# Fitting a nanobody to a helical face of an antibiotic biosynthesis monooxygenase

A protein surface that mixes nonpolar and polar groups poses a double problem. A binder must cover the hydrocarbon closely enough to exclude water, yet supply partners for the polar groups it buries along the way. The site studied here, on an antibiotic biosynthesis monooxygenase from Micrococcales, was such a surface, formed mostly by helices with contributions from loops and a strand. The binder was a 126-residue nanobody. All structures and binding outcomes below were predicted by computation, and none was measured.

Target sequence: MTTNKCRVIAIFTPKPELFSEVKDLLTVITPEVYKEPGCELYQLHESVDGQLVFVETWTTREDWVFHGTQDPVARIQAGIAGKLETDVVVMEMYETDAL

Starting nanobody: QVQLQESGGGLVQAGGSLRLSCAASGGTDSIFIMAWFRQAPGKAREFAAGIALLGGITDYEDSVKGRFTISRDNAKNTMYLQMNSLKPEDTAVYYCAAVLLGAGRGLRERDEDDYWGKGTQVTVSS

Computed backbone of the complex, before any changes:
Amino acid sequence: MTTNKCRVIAIFTPKPELFSEVKDLLTVITPEVYKEPGCELYQLHESVDGQLVFVETWTTREDWVFHGTQDPVARIQAGIAGKLETDVVVMEMYETDAL
Amino acid sequence: QVQLQESGGGLVQAGGSLRLSCAASGGTDSIFIMAWFRQAPGKAREFAAGIALLGGITDYEDSVKGRFTISRDNAKNTMYLQMNSLKPEDTAVYYCAAVLLGAGRGLRERDEDDYWGKGTQVTVSS
Repeated sequence: MTTNKCRVIAIFTPKPELFSEVKDLLTVITPEVYKEPGCELYQLHESVDGQLVFVETWTTREDWVFHGTQDPVARIQAGIAGKLETDVVVMEMYETDAL
Repeated sequence: QVQLQESGGGLVQAGGSLRLSCAASGGTDSIFIMAWFRQAPGKAREFAAGIALLGGITDYEDSVKGRFTISRDNAKNTMYLQMNSLKPEDTAVYYCAAVLLGAGRGLRERDEDDYWGKGTQVTVSS
């Protein structure tokens, strides 16, 4: 048995002149993701260095895989096209047992 | 419109490795998911591995898990399938497939109307 949930960091680095536009897009999408099965946390953060970061928790990896194919993600992909400095960085993570 | 071209197939002994490539062209900005399907002689075309392009989320059919690795080079619009520890049961025509934004399908789901390559033969001798 495992209770180790799927944790995700997704980092967007918008072109500076498009930062607000990308932030607005990601903000509007968030409520739709919370409707998806297994979505326990999907919170957008703004880093001090001009990045937008989702911190995510999914009950299972399969829930996260499902999320990756759903309409909210498709809308993100379409809406960020040409607007980032670099590709989106995604880290799939599992909590260690250390405190 | 999207066009897909596979390469890298061939004959290899059991236990060997091959790397398949799928180069995408024509409207590639709208590709949402790419996948490899395979069709063994006398069998239906079956999912082998898939990748969602935003974030690189992957999924694998159980019989290839741990042996096959799907990846994508965004700059080259090319998807790869690294196939290790090949078995005779892996012998099949391998097809590249792409699903566009808005199609509403998961990693393992495909439709005749999705974009498909012509296929590349992989033959694993015992």

Residues are numbered sequentially along each chain, without an antibody numbering scheme.

In the starting model, the nanobody's CDR1 placed F32 against target T69, V73 and A74, and I33 against T69, while the backbone of I31 hydrogen-bonded to target Q77. In CDR2, L54 lay among target V73, I76, Q77 and V88, I57 covered W64 and V65, D59 rested on V65, and the backbone of T58 bonded to R61. From CDR3, L101 met target A74 and Q77, and L107 met T69. Framework N74 added a hydrogen bond to target D87.

Each mutant was made from the best design so far and compared with it. Changes always refer to the nanobody.

## Mutant 1: L54->G

L54->G in CDR2 was predicted to bind far worse. The leucine had filled a largely nonpolar patch formed by target V73, I76, Q77 and V88, and with glycine no reliable binding pose emerged. Removing the side chain probably left this patch uncovered and also made the loop more flexible.

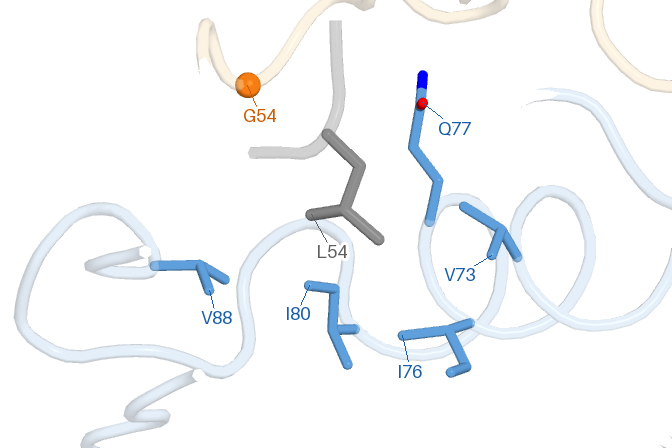
L54->G laid onto the earlier design's pose near target V73, I76, Q77, I80 and V88, with the old side chain gray, the new one orange and target residues blue. Only one of the repeated predictions is pictured each time, with dashes for its possible hydrogen bonds; the text counts only contacts that most of the models share.

## Mutant 2: F32->K

With F32->K in CDR1, the design ranked far lower. The phenyl ring had rested on target T69, V73 and A74, whereas the lysine mutant could not be placed with confidence. Burying a charge is costly without an opposite charge nearby, and these uncharged residues offered no obvious compensation.

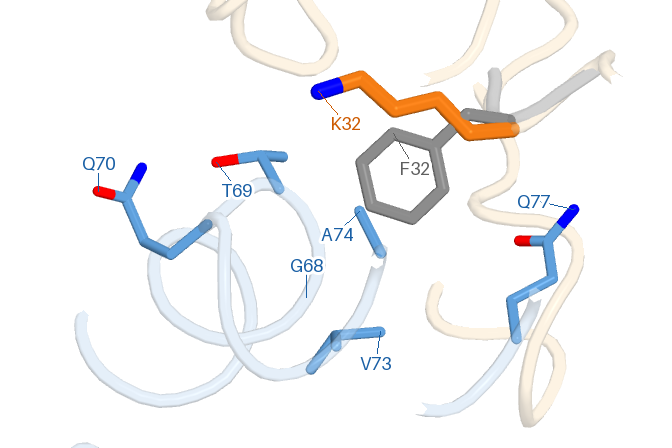
F32->K beside target G68, T69, Q70, V73, A74 and Q77.

## Mutant 3: L101->Q

The CDR3 change L101->Q was predicted to bind worse. Leucine had sat firmly against target A74 and Q77, but glutamine only grazed these residues and A78. An alanine methyl group offers an amide nothing in exchange for lost water, so this helix surface apparently suited the hydrocarbon better.

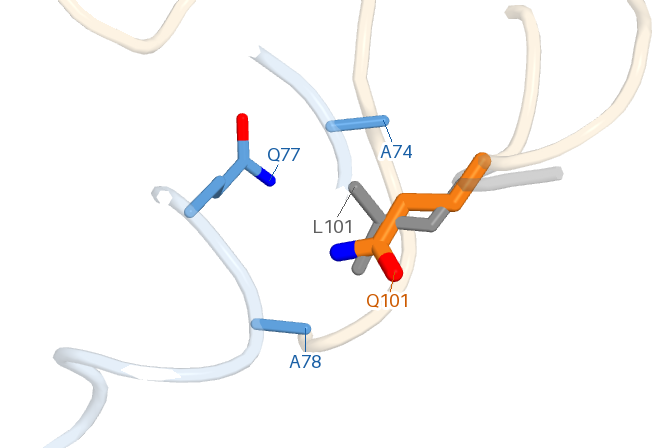
L101->Q beside target A74, Q77 and A78.

## Mutant 4: L54->F

L54->F ranked far lower. The leucine's contacts with target V73, I76, Q77 and V88 gave way to a model with no dependable pose. Phenylalanine is also nonpolar, so the likely difficulty was the size and shape of its rigid ring. Together with the glycine result, this suggested a patch that required a close fit.

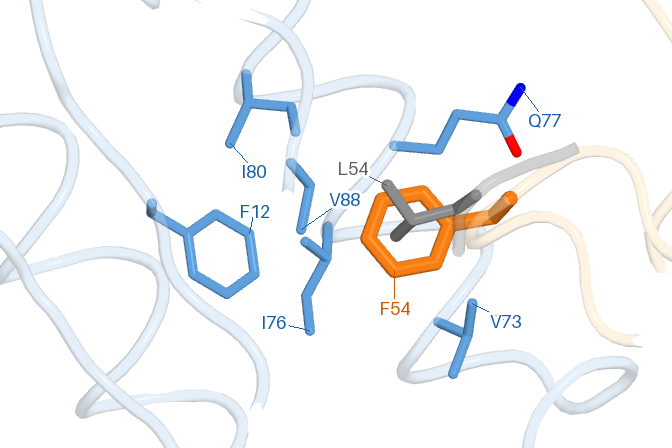
L54->F near target F12, V73, I76, Q77, I80 and V88.

## Mutant 5: I31->S

Predicted binding was worse after I31->S in CDR1. Isoleucine had bonded to target Q77 through its backbone, which serine also possesses, yet the mutant's pose was uncertain. The contacts did not explain this result, although the bulky side chain may have helped to hold the loop in shape.

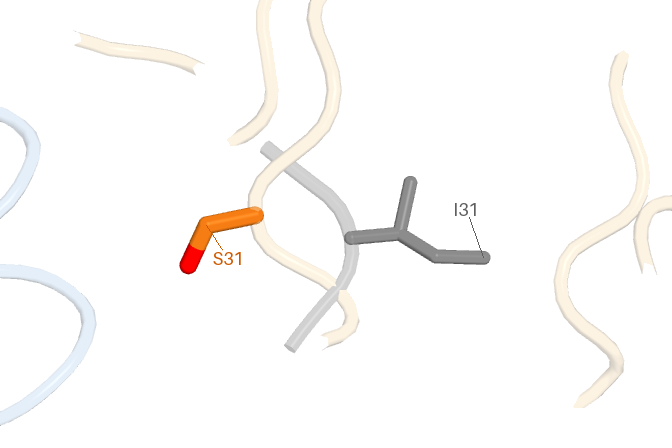
I31->S, with no target residue close enough to be drawn.

## Mutant 6: G106->P

G106->P in CDR3 ranked higher and became the best design so far. Glycine and proline both made only glancing contact with target T69, so new packing did not account for the gain. Proline restricts backbone rotation, and it may have reduced the cost of ordering the loop upon binding.

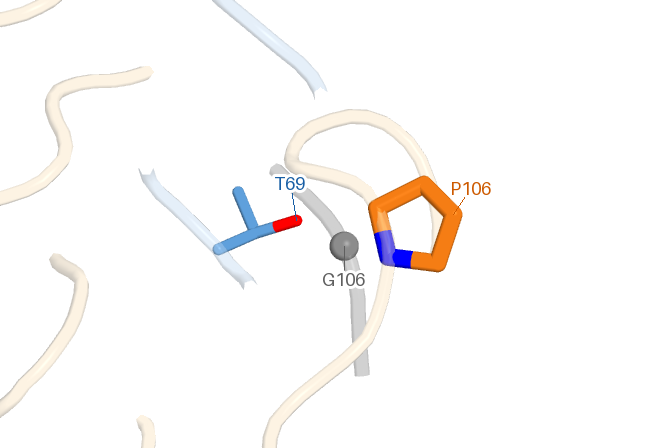
G106->P beside target T69.

## Mutant 7: G55->L

Adding G55->L in CDR2 gave a design predicted to bind better, and the change was kept. Glycine had scarcely reached target V90, whereas leucine lay against both V73 and V90. The new side chain probably helped by extending the nonpolar contact around neighboring L54 onto the target's strand.

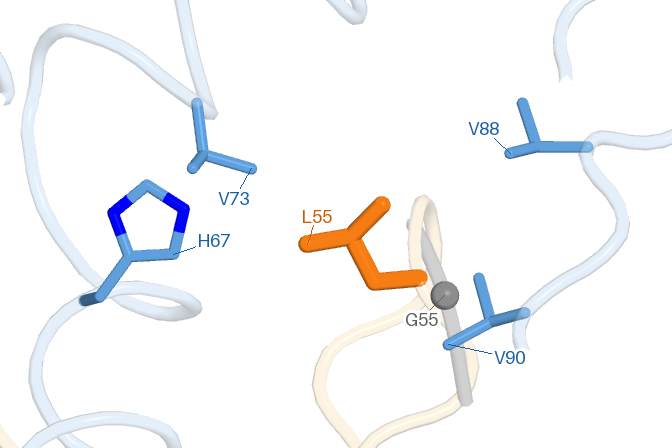
G55->L near target H67, V73, V88 and V90.

## Mutant 8: F32->Q

F32->Q ranked higher and was carried forward. Glutamine retained the ring's packing against target T69 and A74, gave up V73, and formed hydrogen bonds to the backbone of target G68, T69 and Q70. Elsewhere, the backbone of nanobody G104 gained a bond to target Q70, while L55 lost contact with target V73 and L101 with target A78.

The new bonds evidently outweighed the lost packing. Near the end of a helix, backbone groups often lack their usual partners, and a neutral amide can both donate and accept hydrogen bonds there. This could explain why glutamine fared differently from the charged lysine.

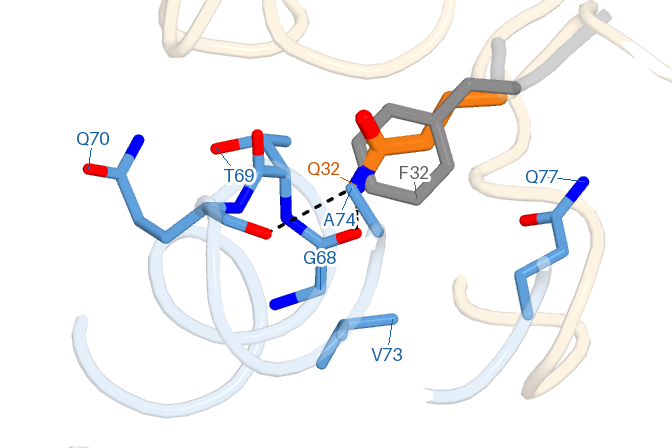
F32->Q beside target G68, T69, Q70, V73, A74 and Q77.

## Mutant 9: Q32->Y

The Q32->Y mutant was predicted to bind far worse. Tyrosine still lay on target T69 and A74 and bonded to the T69 backbone, but the bonds to G68 and Q70 disappeared. Nanobody G104 also lost target Q70, and L54 lost target V88. New contacts from L55 to target V73 and from the R105 backbone to target T69 did not make up the difference. A hydroxyl on a rigid ring apparently could not reproduce the amide's bonding geometry.

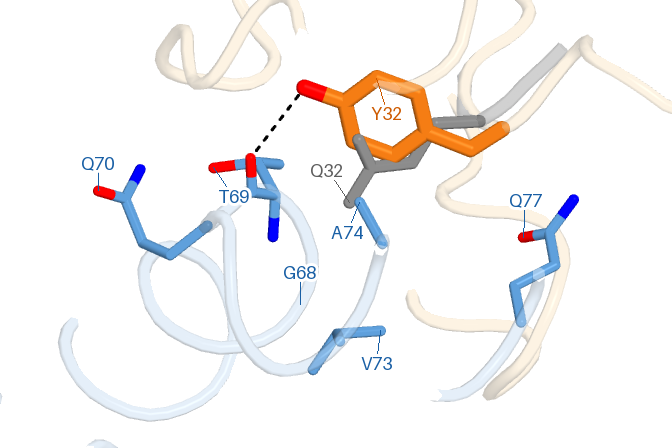
Q32->Y beside target G68, T69, Q70, V73, A74 and Q77.

## Mutant 10: I57->P

I57->P in CDR2 ranked lower. Proline covered target W64 and V65, as isoleucine had, but nearby L54 slipped away from target V88. Meanwhile L55 regained target V73, and the R105 backbone bonded to target T69. The proline may have bent CDR2 into a less suitable shape, since rigidity helps only when it fixes a conformation that fits.

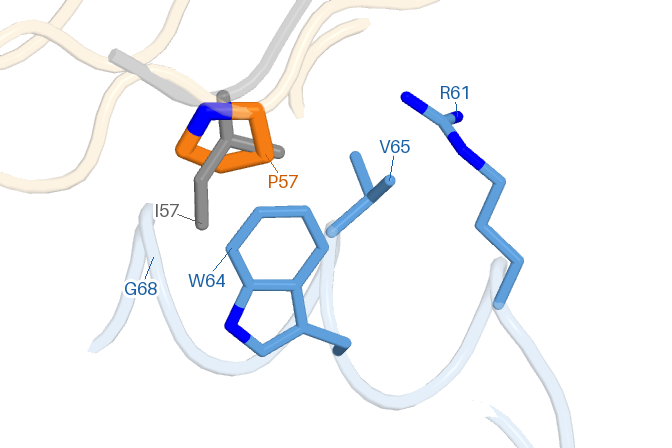
I57->P near target R61, W64, V65 and G68.

## Mutant 11: I33->L

I33->L in CDR1 left the ranking about the same and was not adopted. Both isomers rested against target T69, although nanobody L107 lost a contact with target V65 in the mutant. The position seemed indifferent to where the side chain branched.

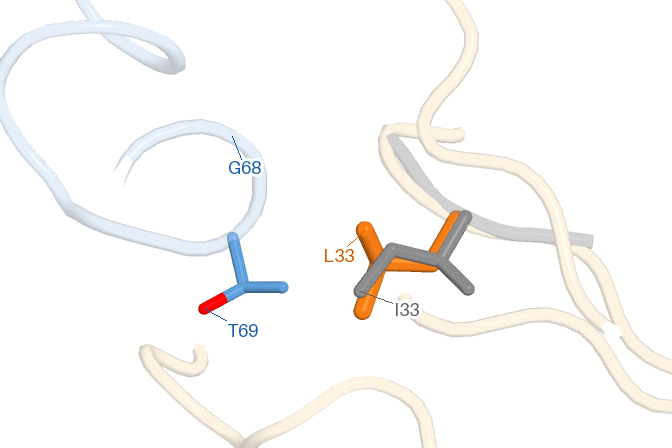
I33->L beside target G68 and T69.

## Mutant 12: L55->T

With L55->T, the nanobody was predicted to bind far worse. Leucine had covered target V90, and the threonine mutant yielded no trustworthy pose. Lost packing was probably only part of the cause, because earlier designs had tolerated glycine here. Threonine branches close to the backbone and carries a hydroxyl, so it may have strained the loop or brought a polar group against the valines.

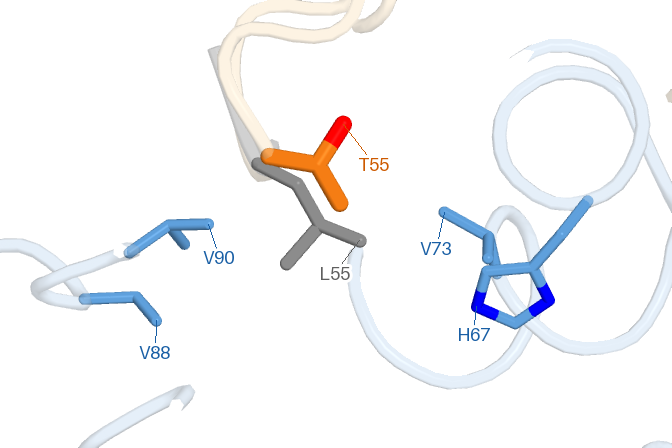
L55->T near target H67, V73, V88 and V90.

## Mutant 13: L54->F

L54->F, now made in the design carrying Q32, L55 and P106, again ranked far lower. This time a pose was obtained. The ring kept the leucine's contacts with target V73, I76, Q77 and V88 and added I80, while L55 reached target V73. However, nanobody I31 lost its bond to target Q77, and Q32 lost its bonds to target G68 and Q70. The larger side chain seemed to gain local contact by displacing CDR1 from its polar partners.

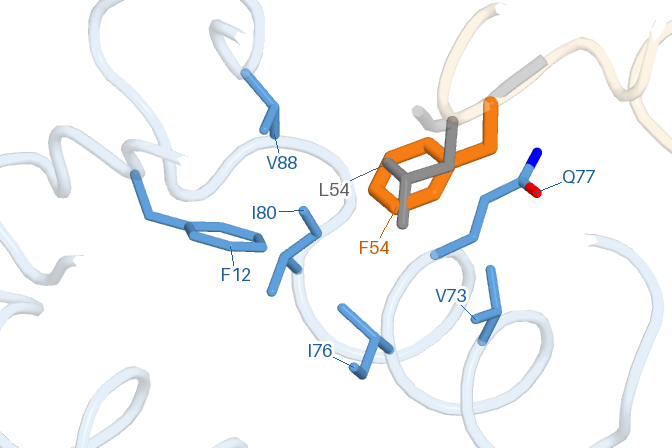
L54->F near target F12, V73, I76, Q77, I80 and V88.

## Mutant 14: P106->D

P106->D was predicted to bind worse. In the best design so far, the proline had come to rest on target F66, whereas aspartate only brushed T69. Nanobody Q32 lost its bonds to target G68 and Q70 and its packing on A74, although L55 recovered target V73. Aspartate offered neither a rigid ring nor a nonpolar surface, and a looser CDR3 may have unsettled CDR1.

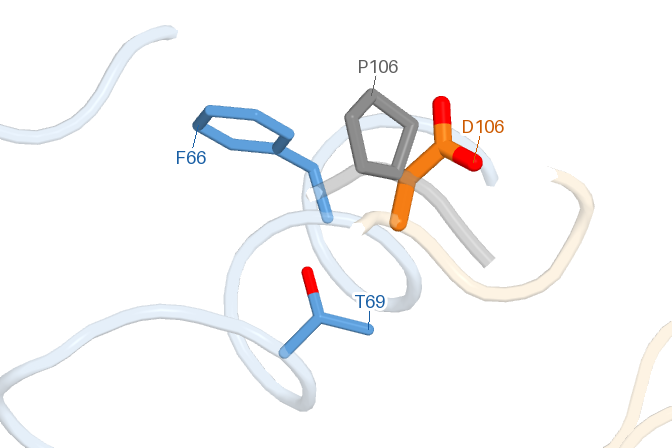
P106->D near target F66 and T69.

## Mutant 15: D59->N

The CDR2 change D59->N ranked lower. In this comparison aspartate lay only lightly against target V65, and asparagine lightly against R61 and V65. Such faint contacts explained little. Because the change removed a negative charge near target R61, a weakened electrostatic attraction was plausible, though no salt bridge was seen.

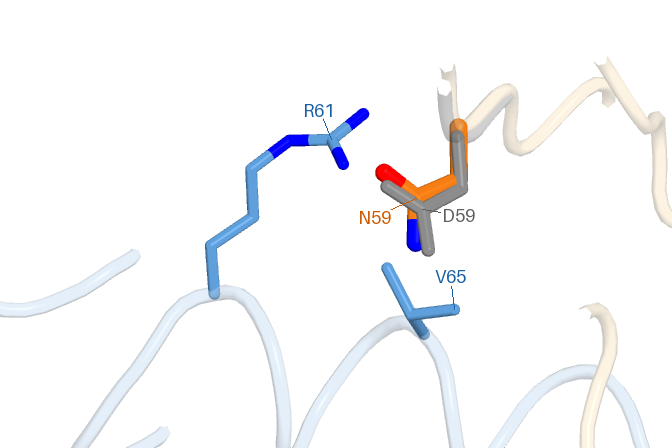
D59->N beside target R61 and V65.

## Mutant 16: D29->S/I33->S/R110->I

D29->S/I33->S/R110->I was predicted to bind better and became the best design so far. In CDR1, position 29 stayed at the fringe of target Q77, and S33 gave up the isoleucine's contact with target T69. Position 110 in CDR3 had no persistent target contact before or after, and L107 lost target V65.

The contacts did not explain the gain, and no single change could be credited with it. The result did show that, in this combination, packing from position 33 was dispensable.

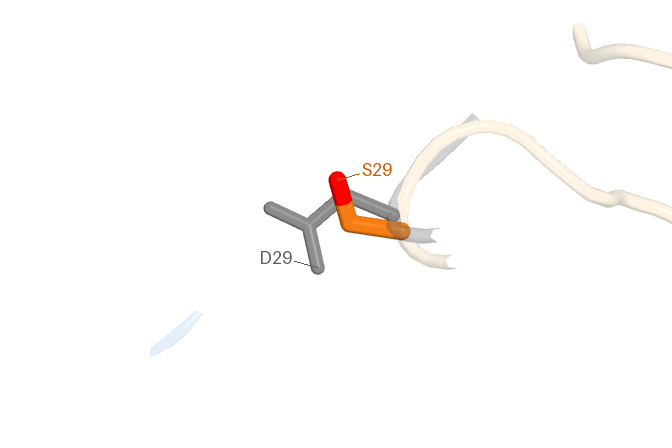
D29->S, with no target residue close enough to be drawn.

## Mutant 17: A52->S

A52->S in CDR2 ranked far lower. The alanine methyl had fitted against target G68, which serine hardly contacted. Nanobody Q32 lost its bond to target Q70, N74 lost its bond to target D87, and target V73 passed from L54 to L55. Glycine lets a partner approach the backbone closely, so even an added hydroxyl may have been enough to shift the interface.

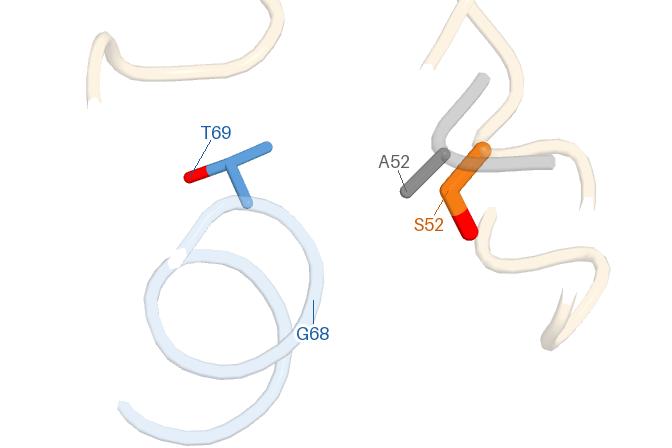
A52->S beside target G68 and T69.

## Mutant 18: A52->P/L54->F/G104->T

The combination A52->P/L54->F/G104->T was predicted to bind far worse. P52 extended the contact at target G68 to T69, and F54 added I80 to the leucine's partners. In CDR3, T104 lay against target Q70 and D71 in place of the glycine's backbone bond to Q70. Nanobody L55 traded target V90 for V73, and the bonds from Q32 to target Q70 and from N74 to target D87 were lost.

Once again, wider packing came with fewer hydrogen bonds. L54->F had ranked far lower on its own and was a likely contributor, but the effects of the other changes could not be separated.

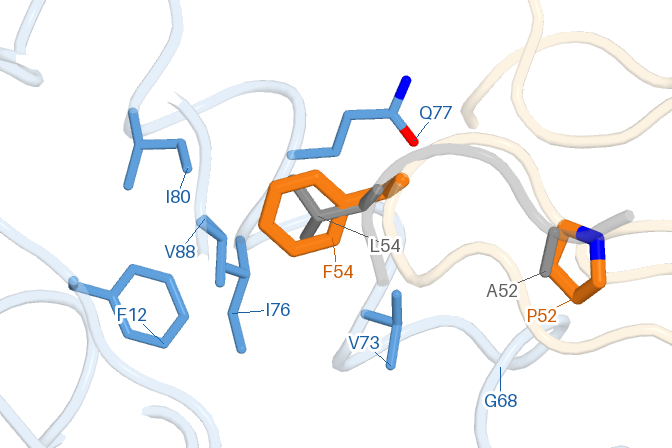
L54->F and A52->P near target F12, G68, V73, I76, Q77, I80 and V88.

## The final design

Mutant 16 was the best overall. It carried D29->S/F32->Q/I33->S/G55->L/G106->P/R110->I, ranked far higher than the starting nanobody, and had a confidently predicted interface.

Final nanobody: QVQLQESGGGLVQAGGSLRLSCAASGGTSSIQSMAWFRQAPGKAREFAAGIALLLGITDYEDSVKGRFTISRDNAKNTMYLQMNSLKPEDTAVYYCAAVLLGAGRPLREIDEDDYWGKGTQVTVSS

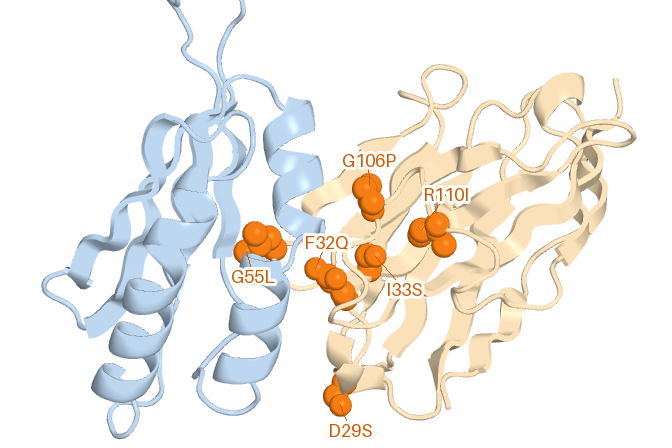
The final complex, with the target pale blue, the nanobody pale orange and side chains that differ from the start shown as orange spheres.

## What this target wants from a binder

The predictions favored closely fitted aliphatic side chains over the nonpolar parts of the site. Leucine suited nanobody position 54, against target V73, I76, Q77 and V88, position 55, against V90, and position 101, against A74 and Q77. Isoleucine at 57 covered target W64 and V65, a small alanine at 52 fitted against G68, and proline at 106 met F66 while probably steadying CDR3.

At the target backbone from G68 to Q70, they favored the neutral amide of glutamine at position 32. Supporting hydrogen bonds ran from the nanobody backbone at I31, T58 and G104 to target Q77, R61 and Q70, respectively, and from N74 to target D87. Isoleucine at 31 and aspartate at 59 were preferred over the alternatives tried, while position 33 appeared permissive.

The predictions disfavored glycine or phenylalanine at 54, lysine or tyrosine at 32, proline at 57, and the polar replacements tried at 52, 55, 101 and 106. Above all, they argued against gaining extra packing at the expense of the hydrogen bonds made by Q32.